# Nanobody substitutions at a histone acetyltransferase interface

The target was a histone acetyltransferase from Halorubraceae.

Target sequence: MTGGQAEQRPLADLHPSQLLVSAEKLRGVLDWLDADDPDPEPLPYLEPVEDVGLDPGTVDSGRVVLADGHTRALAAALSGAETVPVVRDPDRDDLSMDIYRACLGWCVEAGVRRPGDLVGRVVSDDRFRAEWVERCQALAGD

Starting nanobody, numbered sequentially along the chain: QVQLVESGGGLVQAGGSLRLSCAASGSISIIDSAGWYRQAPGKQRELVAAIRGYIRIKYADSVKGRFTLSRDNAKNTVYLQMNSLKPEDTAVYYCNVRDIGDYWGQGTQVTVSS

The two are predicted to dock like this:
Amino acid sequence: MTGGQAEQRPLADLHPSQLLVSAEKLRGVLDWLDADDPDPEPLPYLEPVEDVGLDPGTVDSGRVVLADGHTRALAAALSGAETVPVVRDPDRDDLSMDIYRACLGWCVEAGVRRPGDLVGRVVSDDRFRAEWVERCQALAGD
Amino acid sequence: QVQLVESGGGLVQAGGSLRLSCAASGSISIIDSAGWYRQAPGKQRELVAAIRGYIRIKYADSVKGRFTLSRDNAKNTVYLQMNSLKPEDTAVYYCNVRDIGDYWGQGTQVTVSS
Repeated sequence: MTGGQAEQRPLADLHPSQLLVSAEKLRGVLDWLDADDPDPEPLPYLEPVEDVGLDPGTVDSGRVVLADGHTRALAAALSGAETVPVVRDPDRDDLSMDIYRACLGWCVEAGVRRPGDLVGRVVSDDRFRAEWVERCQALAGD
Repeated sequence: QVQLVESGGGLVQAGGSLRLSCAASGSISIIDSAGWYRQAPGKQRELVAAIRGYIRIKYADSVKGRFTLSRDNAKNTVYLQMNSLKPEDTAVYYCNVRDIGDYWGQGTQVTVSS
């Protein structure tokens, strides 16, 4: 009766918090969907985007921060899905919203506001490591 | 074709410390998560600590404050520093690494005597 129940949300209501997508991972997700086993776990979301502390008007109210599953969210957008199953992230209490605010700001600056915007952000594993993984480590190290 | 090399287990007295390490080698894509699980005899495998999504670390409640997970991304290695060990920590500890696939180590025994 409590938390963890999946609900349906418009895919466009999920604001990315990851700026890049690995091409190899995307291929893997698409292969998995093509195998007729698409019972994907719900996509985890966090606070409404207006509550993370970015300047007013920077984000469109009514959307929520996508916590994880950006590759699956892009694949859903490419497949023409209008809604997807979502769940409030069960590990929310372990997360730093200051880090997510920074990541969200980077996405906004790059014009990435909806999962479909990630289509232009698919990169090689080497670039993903150098430009996303290392960037995230710099946040954790500060 | 990913191989995990675990080390650092052994026998230790209660209150002691151990450091586990897990090095991943082979054809590895981007690691999504890495961490440690443990299984005591007659019990189900449980999460001990994991790094997920590059910025998230989760610990089991029973180890918070005593265990510290860290990662060396350049070496594809995950470490678990275990301090203030208790007999209840006795278990086989398994490294888990995920990229596109899901890989498990063979396990290393940790035994904490009273």

Every structure and binding outcome described here came from computation rather than experiment.

## Positions 30, 32 and 54

The first step changed binder isoleucine 30 to glutamine and tyrosine 54 to asparagine, a pair predicted to be deleterious. In the starting design, Ile30 in CDR1 lay against target Asp125, Phe128 and Arg129, while Tyr54 in CDR2 met target Phe128, Trp132, Val133 and Cys136. The variant could not be placed reliably. Polar amides may have suited this largely nonpolar surface poorly, but neither substitution could be blamed individually.

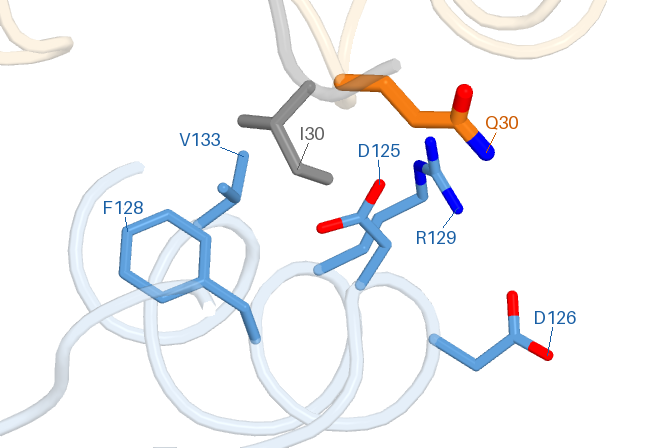
Isoleucine 30 to glutamine, overlaid on the earlier pose near target Asp125, Phe128 and Arg129, with the old side chain gray, the new one orange and target residues blue. Only one of the repeated predictions is pictured each time, with dashes for its possible hydrogen bonds; the text counts only contacts that most of the models share.

Changing aspartate 32 to histidine gave a predicted gain over the starting design. Asp32 had formed a salt bridge with target Lys25, whereas His32 hydrogen-bonded to target Asp68, and Lys25 now bonded to the backbone of binder Ile30. Removing a negative charge near Asp68 plausibly helped. Elsewhere, binder Ile55 shifted from target Ile99 and Tyr100 to Gln137, and binder Arg56 lost its salt bridge to target Asp91. This variant became the parent, the best design so far and the basis for further substitutions.

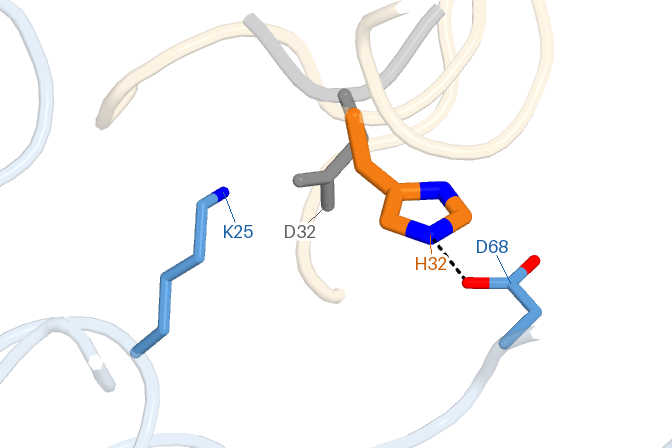
Aspartate 32 to histidine, with target Lys25 and Asp68.

## CDR2 and position 30 of CDR1

A step combining glycine 53 to arginine with tyrosine 54 to arginine produced a large predicted loss. In the parent, Gly53 only grazed target Asp68, while Tyr54 rested on target Phe128 and Val133 and made a backbone hydrogen bond to Gln137. No dependable model of the new complex emerged. A charge on that nonpolar patch was a possible cause, although this step did not separate the substitutions.

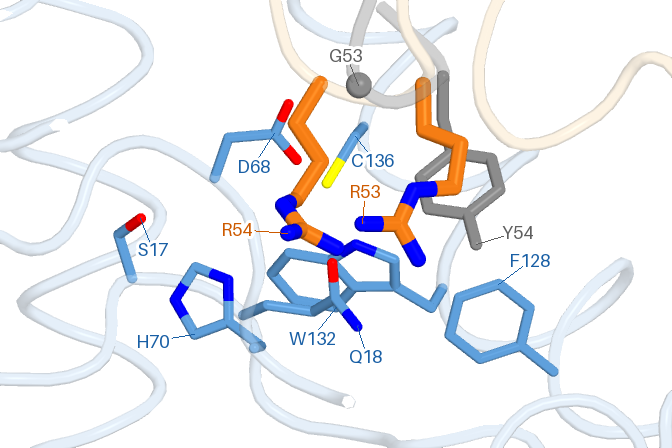
Glycine 53 to arginine and tyrosine 54 to arginine, overlaid on the earlier pose near target Asp68, Phe128 and Trp132.

Isoleucine 57 to threonine was predicted to be neutral and was not kept. Ile57 had no consistent target contact, and Thr57 only brushed target Asp94, suggesting a peripheral position. Binder Arg56 gained a salt bridge to target Asp68 and binder Ile100 reached target Val29 and Trp32, while binder Ile55 left target Gln137, with no net benefit.

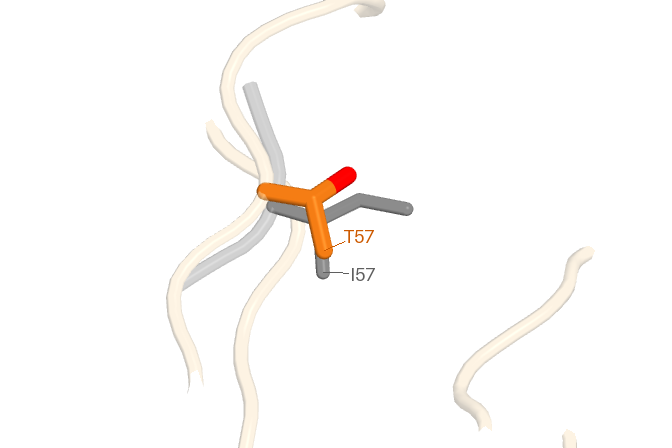
Isoleucine 57 to threonine, with no target residue near enough to draw.

A predicted loss followed the change of tyrosine 54 to leucine. The parent's ring had covered target Phe128 and Val133, but the variant's position on the target was uncertain. Because leucine is also hydrophobic, the result suggested that nonpolar character alone was insufficient here.

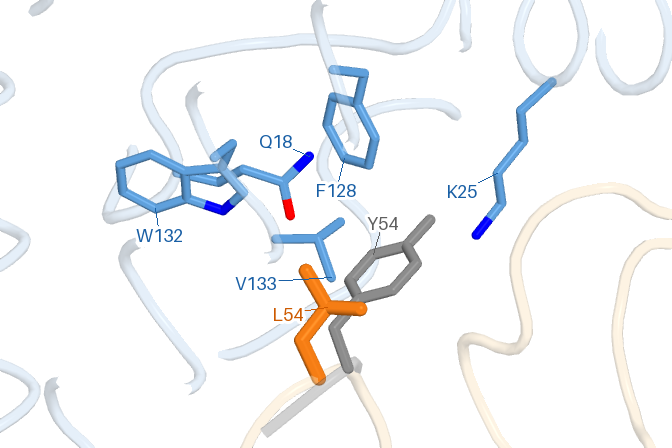
Tyrosine 54 to leucine, with target Lys25, Phe128, Trp132 and Val133.

Isoleucine 30 to glutamate was predicted to be strongly deleterious. Ile30 had sat against target Asp125, Phe128 and Arg129, and no reliable arrangement was found for Glu30. Repulsion from Asp125 and the cost of burying a carboxylate beside Phe128 were both plausible explanations.

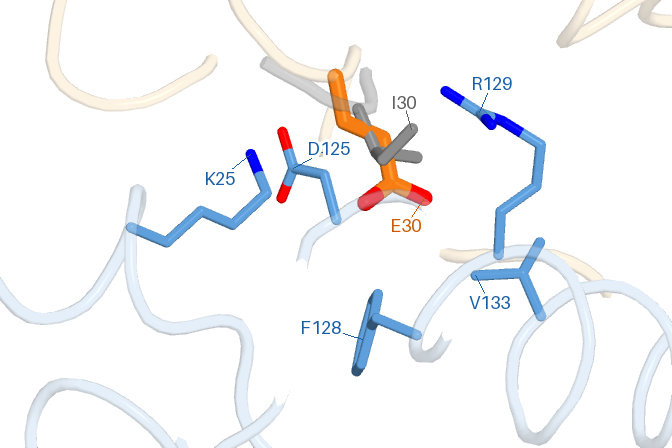
Isoleucine 30 to glutamate, overlaid on the earlier pose near target Asp125, Phe128 and Arg129.

Made alone, glycine 53 to arginine left predicted binding essentially unchanged. Unlike glycine, Arg53 formed salt bridges with target Asp68, Asp89 and Asp91 and hydrogen-bonded to target Tyr100. However, binder Arg56 lost its bridge to Asp89 and binder Lys58 lost its hold on Asp91, so the new arginine apparently just took over its neighbors' partners. It was not retained. Its neutrality implied that the earlier double-arginine loss arose from Arg54 or from the combination.

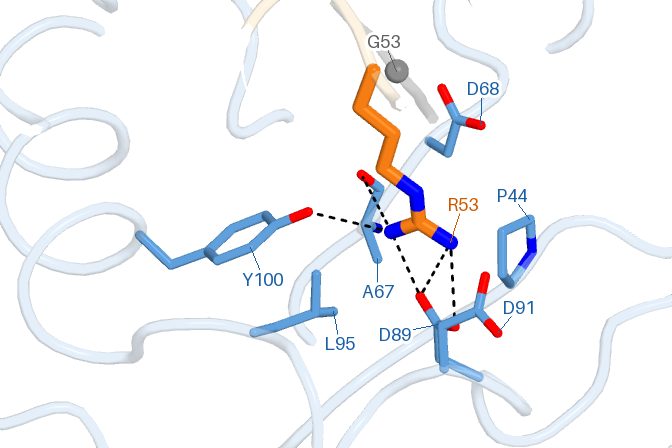
Glycine 53 to arginine, with target Asp68, Asp89, Asp91 and Tyr100.

Changing isoleucine 30 to threonine brought a large predicted gain. Thr30 preserved isoleucine's packing against target Phe128 and Arg129 and its backbone bond to target Lys25, while adding side-chain and backbone hydrogen bonds to target Asp125. Binder Ser29 moved from Asp125 to target Glu24 and Lys25. Binder Ile100 also met target Val29, and binder Arg56 left target Tyr100.

Threonine branches close to the backbone, as isoleucine does, but carries a hydroxyl. It probably supplied a partner for Asp125 within a compact shape, which the longer glutamate and glutamine lacked. The design with Thr30 and His32 became the parent.

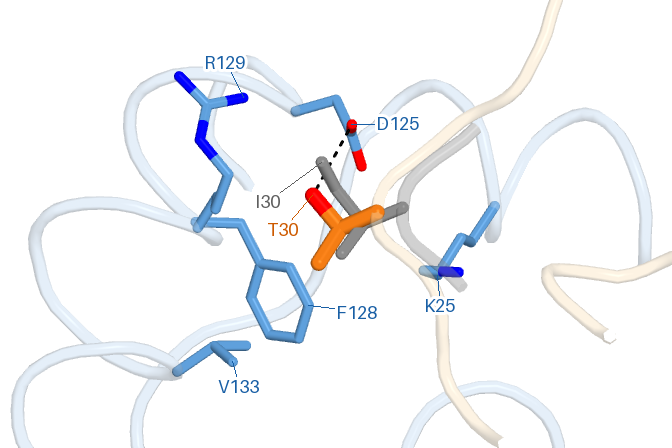
Isoleucine 30 to threonine, with target Lys25, Asp125, Phe128 and Arg129.

## CDR2 positions 54 and 57

On this parent, tyrosine 54 to leucine was predicted to be strongly deleterious. Tyr54 had spanned target Lys25, Phe128 and Val133, with its backbone bonded to Gln137, but Leu54 kept only Val133. Binder Ser29 lost target Glu24, and binder Ile55 traded target Gln137 for Ile99. A new salt bridge from binder Asp99 to target Lys25 did not compensate. Leucine seemed too small to cover the surface reached by the ring.

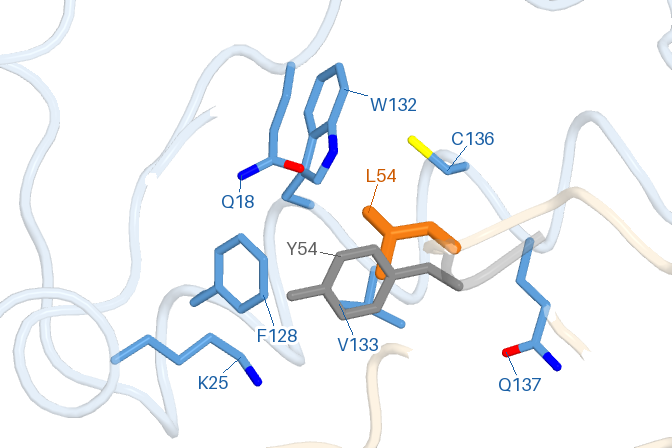
Tyrosine 54 to leucine, with target Lys25, Phe128, Val133 and Gln137.

Repeating isoleucine 57 to threonine made no appreciable predicted difference, and the parent stood. A marginal contact between Ile57 and target Asp142 disappeared, as did packing between binder Ile100 and target Val29. Position 57 again appeared to contribute little.

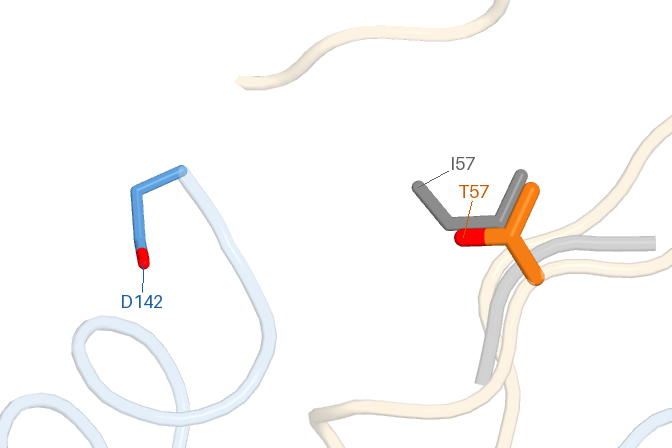
Isoleucine 57 to threonine, with target Asp142.

The step from tyrosine 54 to isoleucine caused a large predicted loss. Ile54 still touched target Phe128 and Val133, but lacked tyrosine's Lys25 contact and backbone bond to Gln137. As with leucine, binder Ser29 left target Glu24, while binder Ile55 reached target Ile99 and binder Asp99 paired with Lys25. Keeping contact with the nonpolar patch was apparently not enough.

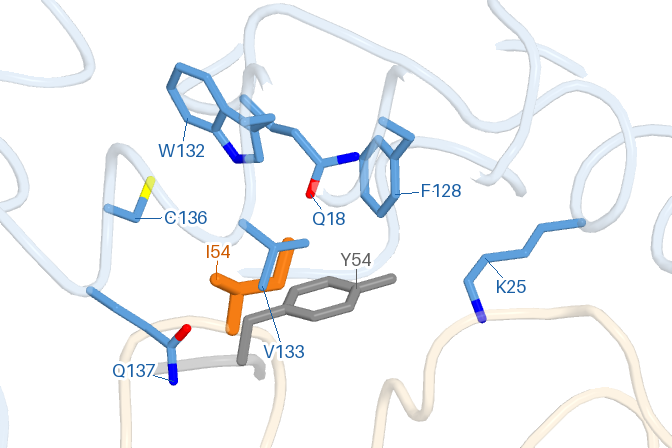
Tyrosine 54 to isoleucine, with target Lys25, Phe128, Val133 and Gln137.

## CDR3 and CDR2

In CDR3, aspartate 99 to arginine was predicted to be strongly deleterious. Binder Asp99 had hydrogen-bonded through its backbone to target Lys25, whereas Arg99 scarcely reached that residue. Binder Ser29 shifted from target Glu24 to Asp125, and binder Ile100 gained target Trp32. A positive side chain near Lys25 may have unsettled a lysine that all three binder loops contacted.

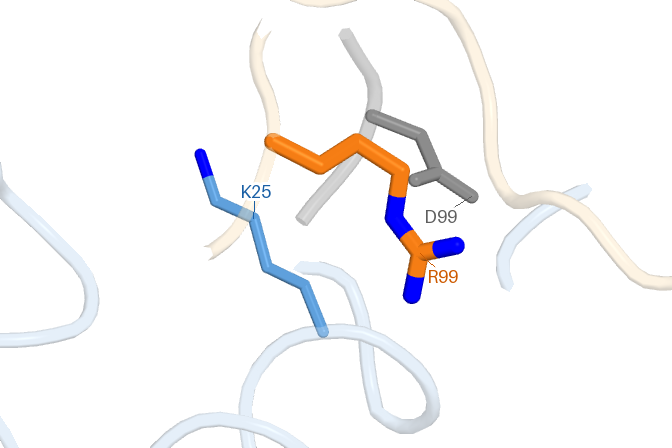
Aspartate 99 to arginine, with target Lys25.

Changing binder isoleucine 100 to tyrosine resulted in a predicted loss. The tyrosine retained isoleucine's contact with target Val29 and added one with Lys25, which also formed a salt bridge to binder Asp99. These added contacts did not explain the outcome, and the parent was kept.

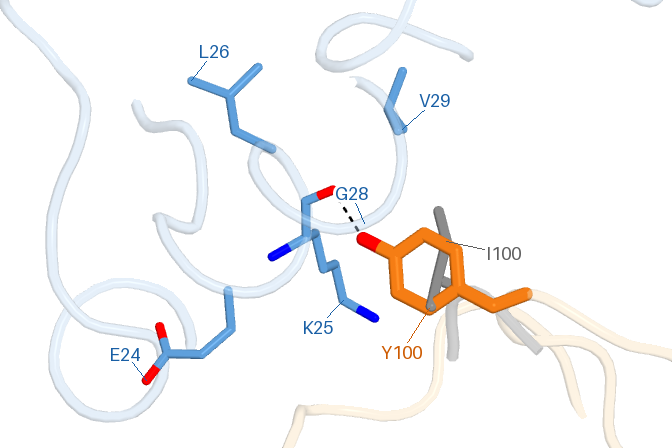
Isoleucine 100 to tyrosine, with target Lys25, Gly28 and Val29.

For tyrosine 54 to valine, the predicted loss was large. Val54 lay against target Val133 and Cys136, giving up tyrosine's contacts with Lys25, Phe128 and Gln137. Binder Arg56 gained salt bridges to target Asp68 and Asp91, binder Ile55 exchanged target Gln137 for Tyr100, and binder Ser29 again lost target Glu24. As with leucine and isoleucine, a smaller aliphatic group seemed unable to stand in for the ring.

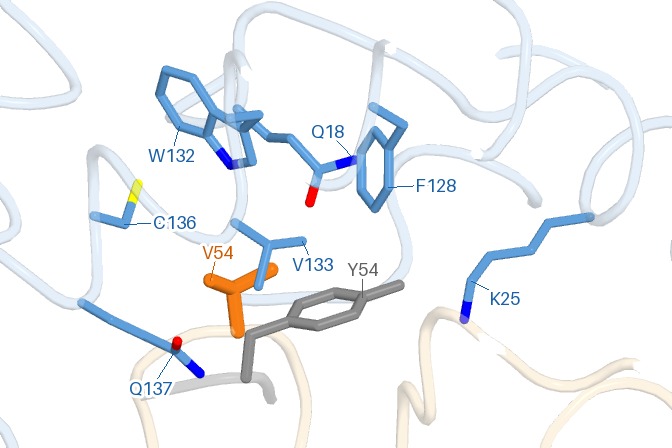
Tyrosine 54 to valine, with target Lys25, Phe128, Val133 and Cys136.

Together, isoleucine 55 to phenylalanine and glycine 101 to valine were predicted to be beneficial, and both were kept. Binder Phe55 maintained isoleucine's contacts with target Cys136 and Gln137 and extended to target Ile99, Tyr100 and Ala140. Binder position 101 had no persistent target contact before or after. Broader packing by the ring was the likelier explanation, but neither substitution was tested alone.

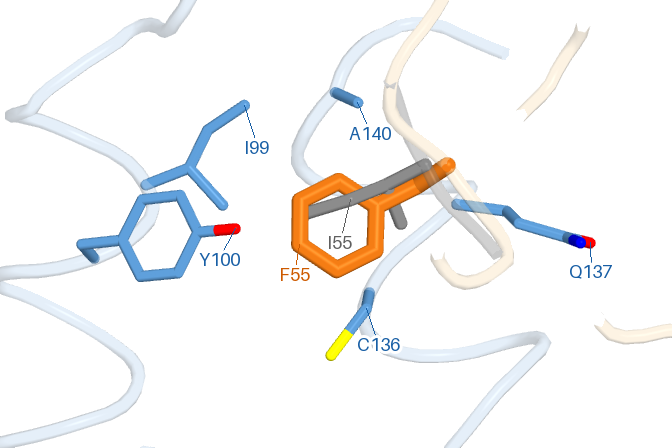
Isoleucine 55 to phenylalanine, with target Ile99, Tyr100, Cys136, Gln137 and Ala140.

## The whole interface

The best design carried Thr30, His32, Phe55 and Val101. It showed a large predicted gain over the start, and its interface was modelled with confidence.

Final sequence: QVQLVESGGGLVQAGGSLRLSCAASGSISTIHSAGWYRQAPGKQRELVAAIRGYFRIKYADSVKGRFTLSRDNAKNTVYLQMNSLKPEDTAVYYCNVRDIVDYWGQGTQVTVSS

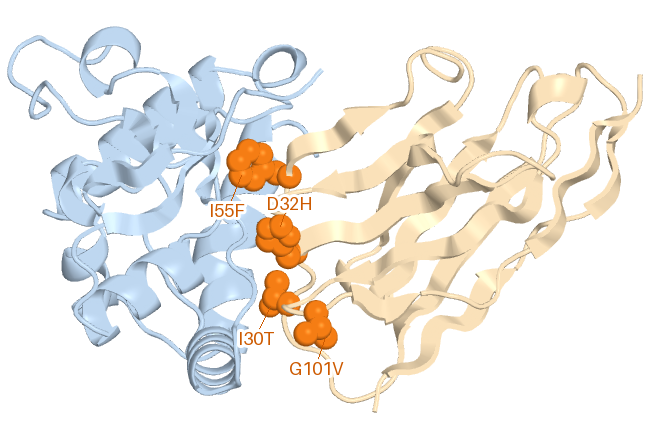
The final complex, with the target pale blue, the binder pale orange and side chains that differ from the start as orange spheres.

In CDR1, the predictions favored a compact hydroxyl-bearing residue at position 30, bonded to target Asp125 beside Phe128, and histidine at 32, facing target Asp68. In CDR2, they favored tyrosine at 54, across target Lys25, Phe128 and Val133. They probably also favored an aromatic ring at 55, between target Tyr100 and Cys136, although this was seen only alongside Val101.

Around these positions, binder Arg52, Arg56 and Lys58 supplied positive charge to the target's acidic patch of Asp89, Asp91 and Asp94. Another arginine at 53 added no predicted benefit, nor did threonine at 57. In CDR3, aspartate at 99 and isoleucine at 100 were preferred beside target Lys25. The predictions argued against glutamate at 30, aliphatic residues at 54, arginine at 99 and tyrosine at 100. On the weaker evidence of paired substitutions, they also disfavored glutamine at 30 and asparagine or arginine at 54.